# Editing a minibinder against SsrA-binding protein

Target, bacterial SsrA-binding protein: MVDLNDKTVATNRRARHEYDILDTWEAGLVLQGSEVKSLRESKVQIAESYVRPEGPELWLIGLHINPYSKTGNLATGHEPDQPRKLLMHRKEINQIIDHIDRDGLTVIPLKLYFSKGRAKIEIALARGRKLHDKRQAIAKRESQRETERSMARNQRNRS

Starting minibinder: MTIREKAREAFDDPGAENYTDDEAIQRLMYYMPDLSPEEEERNLPLLLKIADEVKAEMAAERAAQ

Modelled complex:
């Protein structure tokens, strides 16, 4: 039947590598019709975008939605990199703003998709992984592997 | 919640007076997730009338404060 409906458009694959994800929400977006058409063709770049509060609203900054040109109308369309308002319940917005202000956390998009025929975005409260923490995690895994190898060798030699 | 109650939540923002019809409907539809895009289109005249009335009511309420 008609699949108006559930389709993943873009996933921020680097986000889960670069951040610890603490909490997530689903939001709507205020979009022009040409933006929706481009999203249905998956003509979007999400990885460089982030969420910023401004006044009483949350805004998605840095989302790139390619121009839609299939209309034959050269002047109609949208600014590809314009900020976009997020649609969320007031309580959710206030919760997110409080975490940004008090905890120094960032908000990033994880996934842009269609649900029940409308564009939605999953956003996440996230803590960036410092380069030092990454180096320590790598060093710890290497040390642990070497210790495991050493214990295995020692067991054989003692037999 | 009624459609009007949902509209009051959707337009609970001082900038709501300046929403285009398109933005107002998108905000209202966020509160009506089970209304398909096809149902939205069929009911658009009613939805726009409700949106206009609620925006005007809330603007008048703000001006009276």
């Amino acid at each position: 039947m008609v699949d108006l409906n559930d389709k993943t458009v873009a996933t921020n694959r680097r986000a889960r590598h670069e951040y610890d994800i603490l909490d997530t929400w689903e939001a709507g977006l205020v979009l022009q019709g040409s933006e929706v058409k481009s999203l249905r063709e998956s003509k979007v770049q999400i990885a460089e975008s982030y969420v910023r509060p401004e006044g009483p609203e949350l805004w998605l900054i840095g989302l790139h939605i390619n121009p839609y040109s299939k209309t034959g109308n050269l002047a109609t369309g949208h600014e590809p990199d314009q900020p976009r308002k997020l649609l969320m319940h007031r309580k959710e917005i206030n919760q997110i703003i409080d975490h940004i202000d008090r905890d120094g956390l960032t908000v990033i998009p994880l996934k842009l998709y269609f649900s029940k025929g409308r564009a939605k975005i999953e956003i996440a409260l996230a803590r960036g992984r410092k380069l030092h923490d990454k180096r320590q995690a790598i060093a710890k895994r290497e040390s642990q592997r070497e210790t495991e190898r050493s214990m295995a060798r020692n067991q054989r030699n003692r037999s | 919640m009624t459609i009007r109650e949902k509209a009051r939540e959707a337009f609970d923002d001082p900038g709501a007076e300046n929403y285009t019809d398109d933005e107002a409907i998108q905000r209202l539809m966020y509160y009506m997730p089970d209304l398909s895009p096809e149902e939205e289109e069929r009911n658009l005249p009613l939805l726009l009338k409700i949106a206009d009335e609620v925006k005007a009511e809330m603007a008048a309420e703000r001006a009276a404060q």

All structures and binding outcomes here were computed from modelled interfaces, not measured.

## Helix 2 and its flanks

Trial 1 changed binder Glu9 to Asp, Leu35 to Ser and Glu38 to Asp. Glu9 had grazed target His89, Leu35 had made a backbone hydrogen bond to target Arg118, and Glu38 had no lasting contact. According to the prediction, the variant bound far worse than the starting design, which remained the current lead. It could not be placed reliably, and no single edit could be blamed.

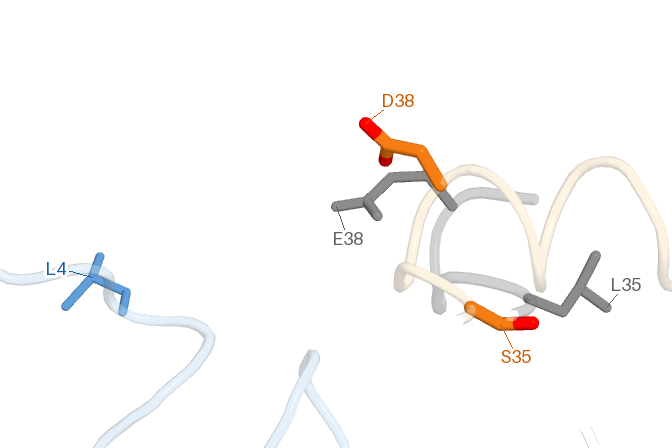
Leu35 to Ser and Glu38 to Asp with target Leu4, showing old side chains in gray, new ones in orange and the target in blue. Only one of the repeated predictions is pictured each time, with dashes for its possible hydrogen bonds; the text goes by what most predictions agree on, which may be fewer bonds.

Trial 2 changed Glu23 to Met, Tyr31 to Ile and Glu38 to Pro. Glu23 had rested on target Val30 and formed a salt bridge with target Lys85, while Tyr31 had lain against target His89. After these edits, predicted affinity was far lower, and they were dropped. The binding position became uncertain, possibly in part because neutral methionine cannot form that bridge.

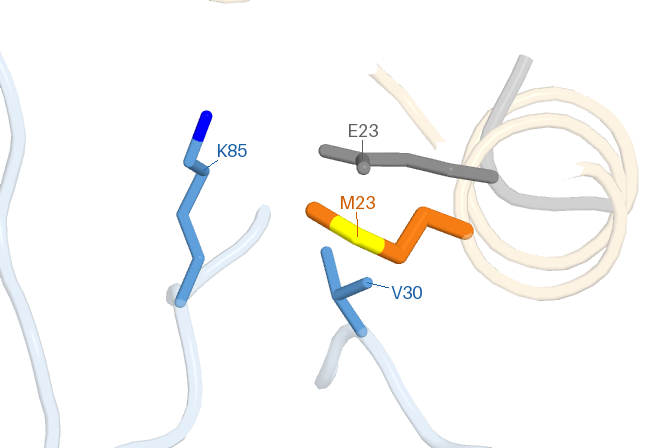
Glu23 to Met, with target Val30 and Lys85.

Trial 3 changed Tyr30 to Ser, Pro33 to Lys and Glu38 to Asp. Tyr30 had nestled among target Ala27, Gly28, Leu87, Met88 and His89, and Pro33 had brushed target Lys116. This binder was predicted to bind far more loosely and was discarded. No dependable complex emerged. Serine probably left the ring's broad footprint uncovered, though the other edits may have contributed.

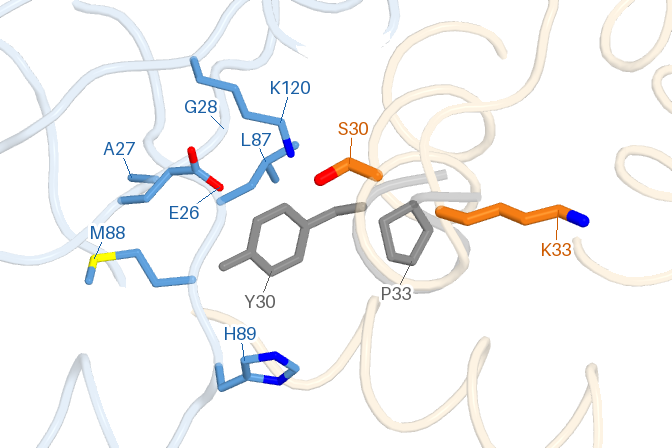
Tyr30 to Ser and Pro33 to Lys laid onto the earlier pose, with target residues including Ala27, Gly28, Leu87 and Met88.

Trial 4 changed Glu40 to Tyr in helix 3, where the glutamate had formed a salt bridge with target Arg118. The variant showed far poorer predicted binding and was rejected. Its placement was unresolved, but losing the charge opposite the arginine was a plausible cause.

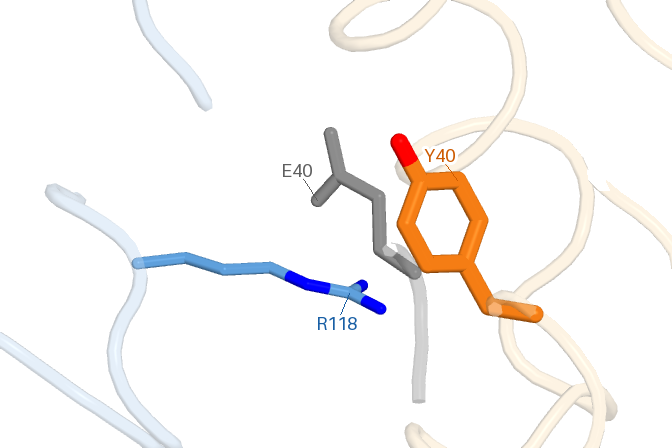
Glu40 to Tyr, with target Arg118.

Trial 5 changed Arg27 to Gln in helix 2. The arginine had paired with target Glu57 and leaned on target Leu87, close to the like charge of target Lys85. The prediction had this variant binding far worse than the current lead, which stayed. No trustworthy arrangement was found. Arginine's charge or reach apparently outweighed any repulsion from the lysine.

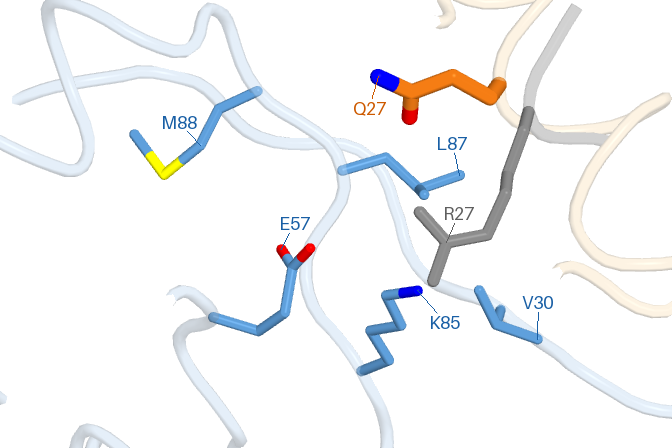
Arg27 to Gln, with target residues including Glu57, Lys85 and Leu87.

Trial 6 changed Asp22 to Tyr, at a helix 2 position that had only skimmed target Leu31. After the edit, computed affinity was lower, so Asp22 stayed. The tyrosine hydrogen-bonded to the backbone of target Leu31 and lay against target Leu31 and Gln32. These added contacts did not explain the loss.

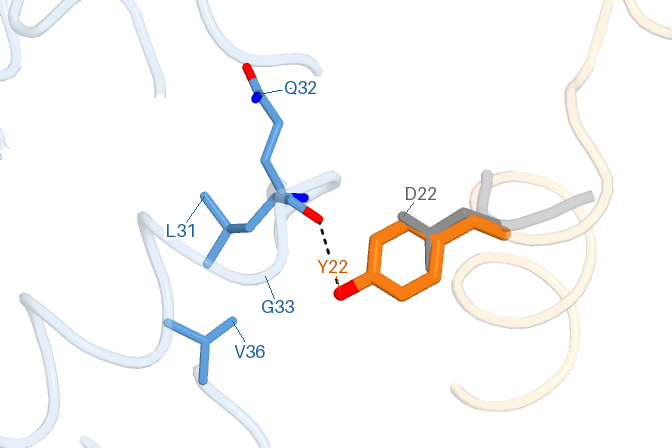
Asp22 to Tyr, with target Leu31, Gln32, Gly33 and Val36.

Trial 7 changed Asp12 to Glu, Arg27 to Tyr and Ser36 to Pro. Loop residues Asp12 and Ser36 had lightly touched target Arg90 and Arg118, respectively, and Arg27 had bridged to target Glu57. The binder was modelled as binding far more loosely and was set aside. It had no well-defined position on the target. Losing Arg27 may have been enough, as in trial 5.

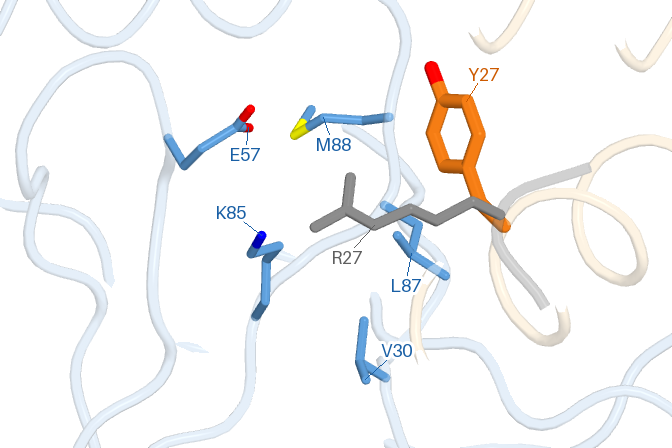
Arg27 to Tyr, with target residues including Glu57, Lys85 and Leu87.

## The ends of helix 2

Trial 8 changed Tyr31 to Arg, replacing the ring that had lain against target His89. The variant showed better predicted binding and became the current lead. Arg31 made only glancing contact with target Met88 and His89, so the contacts offered no clear reason for the gain.

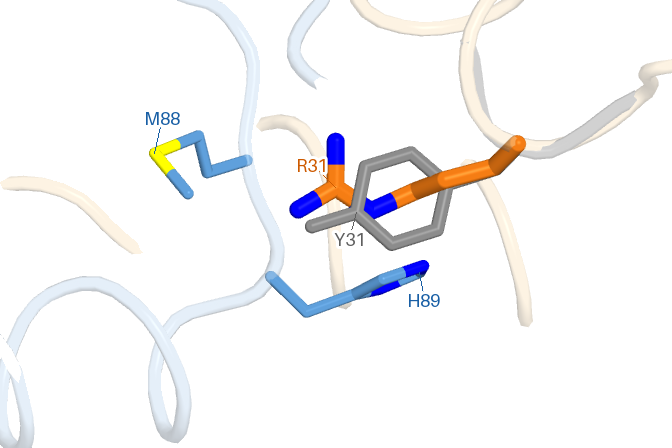
Tyr31 to Arg, with target Met88 and His89.

Trial 9 changed Met32 to Phe, just past helix 2, where the methionine had made no persistent target contact. According to the prediction, the variant bound worse than the current lead, and it was not kept. Phenylalanine did not engage the target either, suggesting an indirect effect.

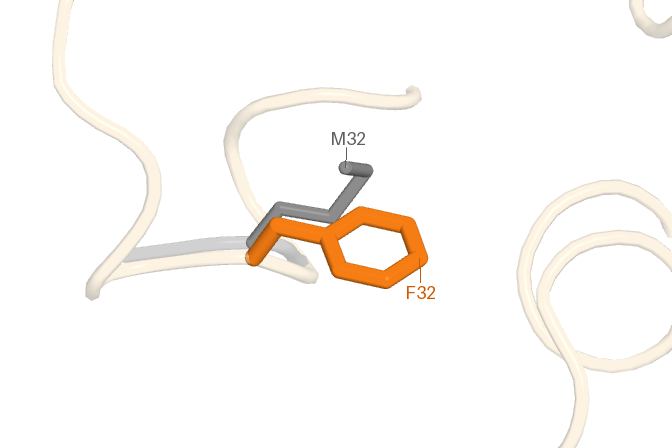
Met32 to Phe, with no target residue close enough to draw.

Trial 10 combined Asn18 to Pro in the loop before helix 2, Asp21 to Asn within that helix, and Met32 to Phe. None of the old residues had steadily touched the target. After these edits, predicted affinity was far higher, and all three joined Arg31 in the current lead.

The new residues also stayed off the target, but contacts shifted elsewhere. Binder Asp13 left the like charge of target Glu57 and settled against target Arg90. Binder Glu17 met target Pro56 and gained a backbone hydrogen bond to target Glu57. Binder Arg27 lost its bridge to target Glu57 but escaped target Lys85. Proline may have stiffened the loop into a better fit, although no edit could be credited alone, and Phe32 by itself had been unfavorable.

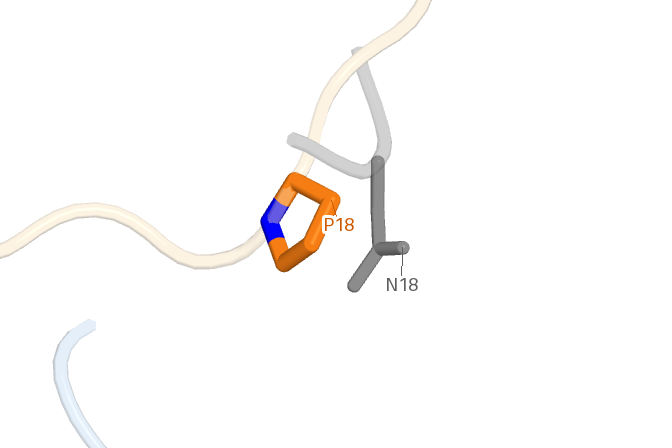
Asn18 to Pro, with the old binder laid onto the new pose and no target residue close enough to draw.

## Around target His89 and Arg90

Trial 11 changed Arg31 to Ser. In the current lead, the arginine lay against target His89 and hydrogen-bonded to it. With serine, the binder was expected to bind far more loosely, so Arg31 stayed. The complex could not be modelled with confidence. Serine was probably too short to reach the histidine, which both tyrosine and arginine had contacted.

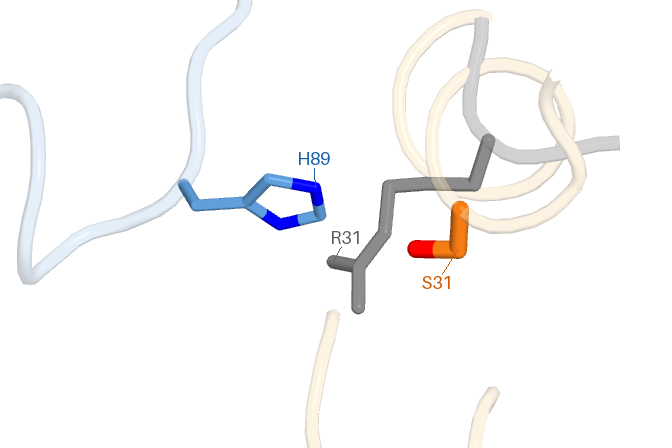
Arg31 to Ser, with target His89.

Trial 12 changed Asp13 to Gln, removing a loop acid that had rested on target Arg90 in a salt bridge. The variant showed far poorer computed binding and was dropped. Gln13 only grazed target Glu57 and Arg90, binder Glu17 lost its hold on target Pro56 and Glu57, and binder Arg27 returned to target Glu57, Lys85 and Leu87. The charge pair therefore seemed to anchor the loop arrangement gained in trial 10.

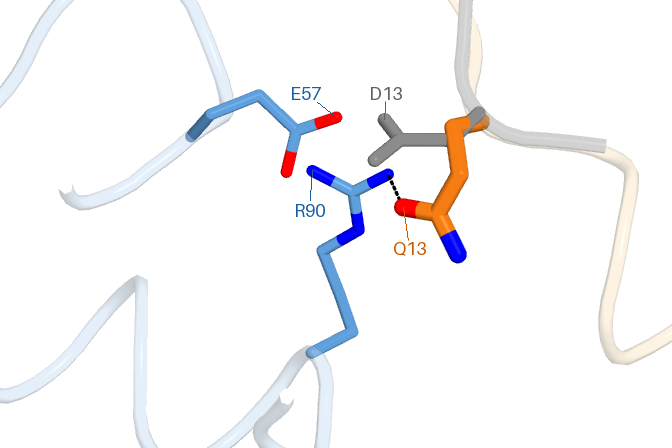
Asp13 to Gln, with target Glu57 and Arg90 and the old binder laid onto the new pose.

## The target's strands and their basic residues

Trial 13 changed Glu17 to Asn, Glu23 to Leu and Tyr30 to Phe. Glu17 had engaged target Pro56 and Glu57, and Glu23 target Val30 and Lys85. Tyr30 had covered target Ala27, Gly28, Leu87, Met88 and Lys120 while hydrogen-bonding to the backbone of target Glu26. The prediction put binding far below that of the current lead, which stayed. No reliable pose resulted. Losing both the Glu23 charge and the Tyr30 hydroxyl was a possible cause, but the edits could not be separated.

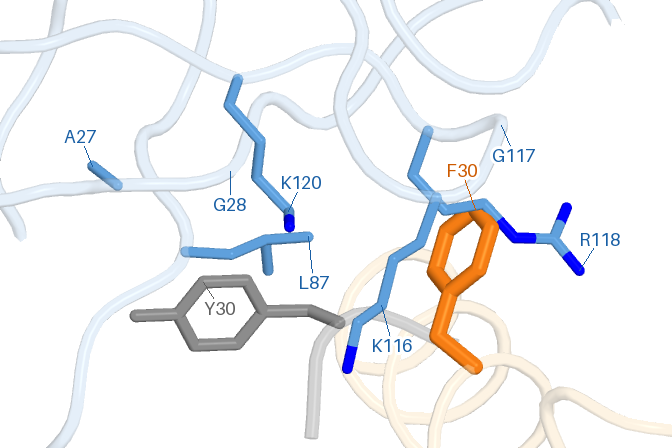
Tyr30 to Phe laid onto the earlier pose, with target residues including Ala27, Gly28, Leu87 and Lys120.

Trial 14 changed Glu40 to Gln. By now, the glutamate made only faint contact with target Arg118. After the edit, modelled affinity was far lower, and Glu40 was retained. The variant's placement was uncertain. The faint contact hardly explained this, but the losses with both tyrosine and similarly sized glutamine suggested that negative charge mattered.

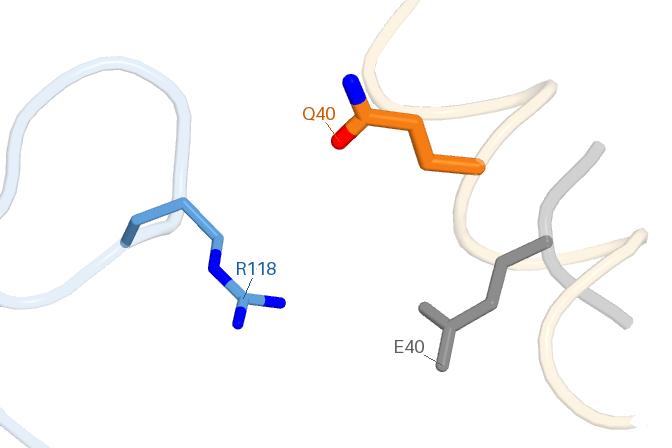
Glu40 to Gln, with target Arg118.

Trial 15 changed Asp13 to Gly, Tyr30 to Phe and Leu35 to Tyr. Asp13 had paired with target Arg90, Tyr30 had bonded to the backbone of target Glu26, and Leu35 had brushed target Arg118. This binder was predicted to hold the target far more loosely and was rejected.

Phe30 kept most of the ring's packing but lost the hydrogen bond and the contact with target Lys120, while Tyr35 made a backbone hydrogen bond to target Arg118. Gly13 scarcely reached target Arg90, and binder Glu17 and Arg27 shifted as in trial 12, pointing to the missing aspartate as one likely contributor.

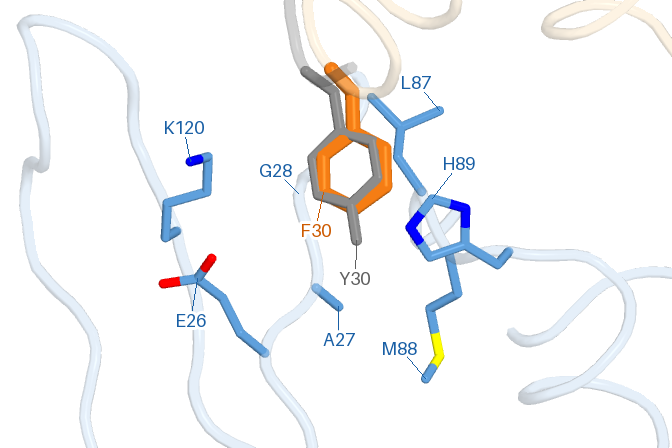
Tyr30 to Phe, with target residues including Glu26, Ala27, Gly28, Leu87 and Met88.

Trial 16 changed Glu23 to Asp, shortening the acid that had lain against target Val30 and bridged to target Lys85. The variant showed far poorer predicted binding and was discarded. Its binding geometry was left unresolved. Since the charge was preserved, glutamate's extra reach or its greater helix preference probably mattered.

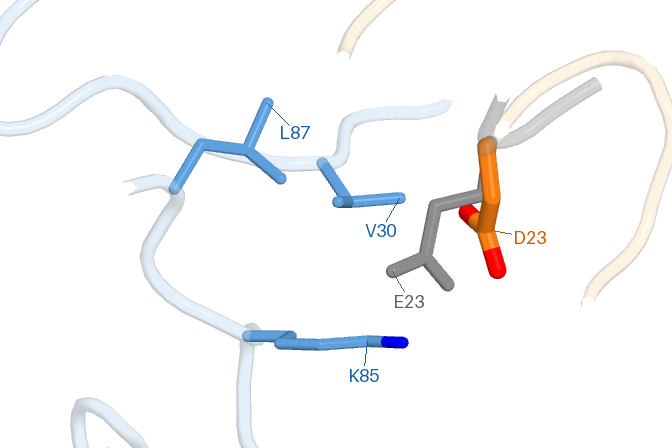
Glu23 to Asp, with target Val30, Lys85 and Leu87.

## The whole interface

The best design came from trial 10 and carried Tyr31 to Arg, Asn18 to Pro, Asp21 to Asn and Met32 to Phe. It was predicted to bind far better than the start, with a confidently modelled interface.

Final sequence: MTIREKAREAFDDPGAEPYTNDEAIQRLMYRFPDLSPEEEERNLPLLLKIADEVKAEMAAERAAQ

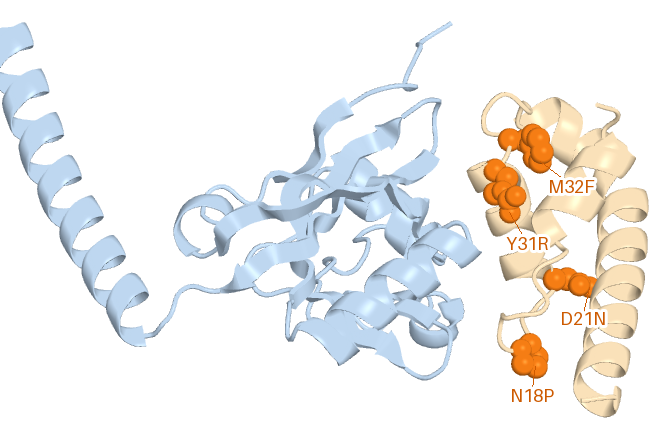
The final complex, with the target in pale blue, the binder in pale orange and side chains that differ from the start as orange spheres.

The predictions favored an interface centered on binder helix 2. It used tyrosine at 30 to cover the patch around target Gly28 and Leu87, full-length glutamate at 23 for target Lys85, and arginine at 31 for target His89. Arginine was also preferred at 27, though tested only before its contacts shifted. On the flanks, the predictions favored acids facing target arginines: binder Asp13 for Arg90 and binder Glu40 near Arg118. Binder Glu17, Gln26, Met29, Pro33 and Asp34 supplied further contacts but were never tested individually.

The computed outcomes argued against neutralizing Asp13 or Glu40, shortening Glu23 or Arg31, and placing tyrosine at 22. Replacing Tyr30 also fared badly, though always alongside other edits. Away from the contact surface, Pro18, Asn21 and Phe32 were favored as a set, probably for how they positioned the residues that did touch the target.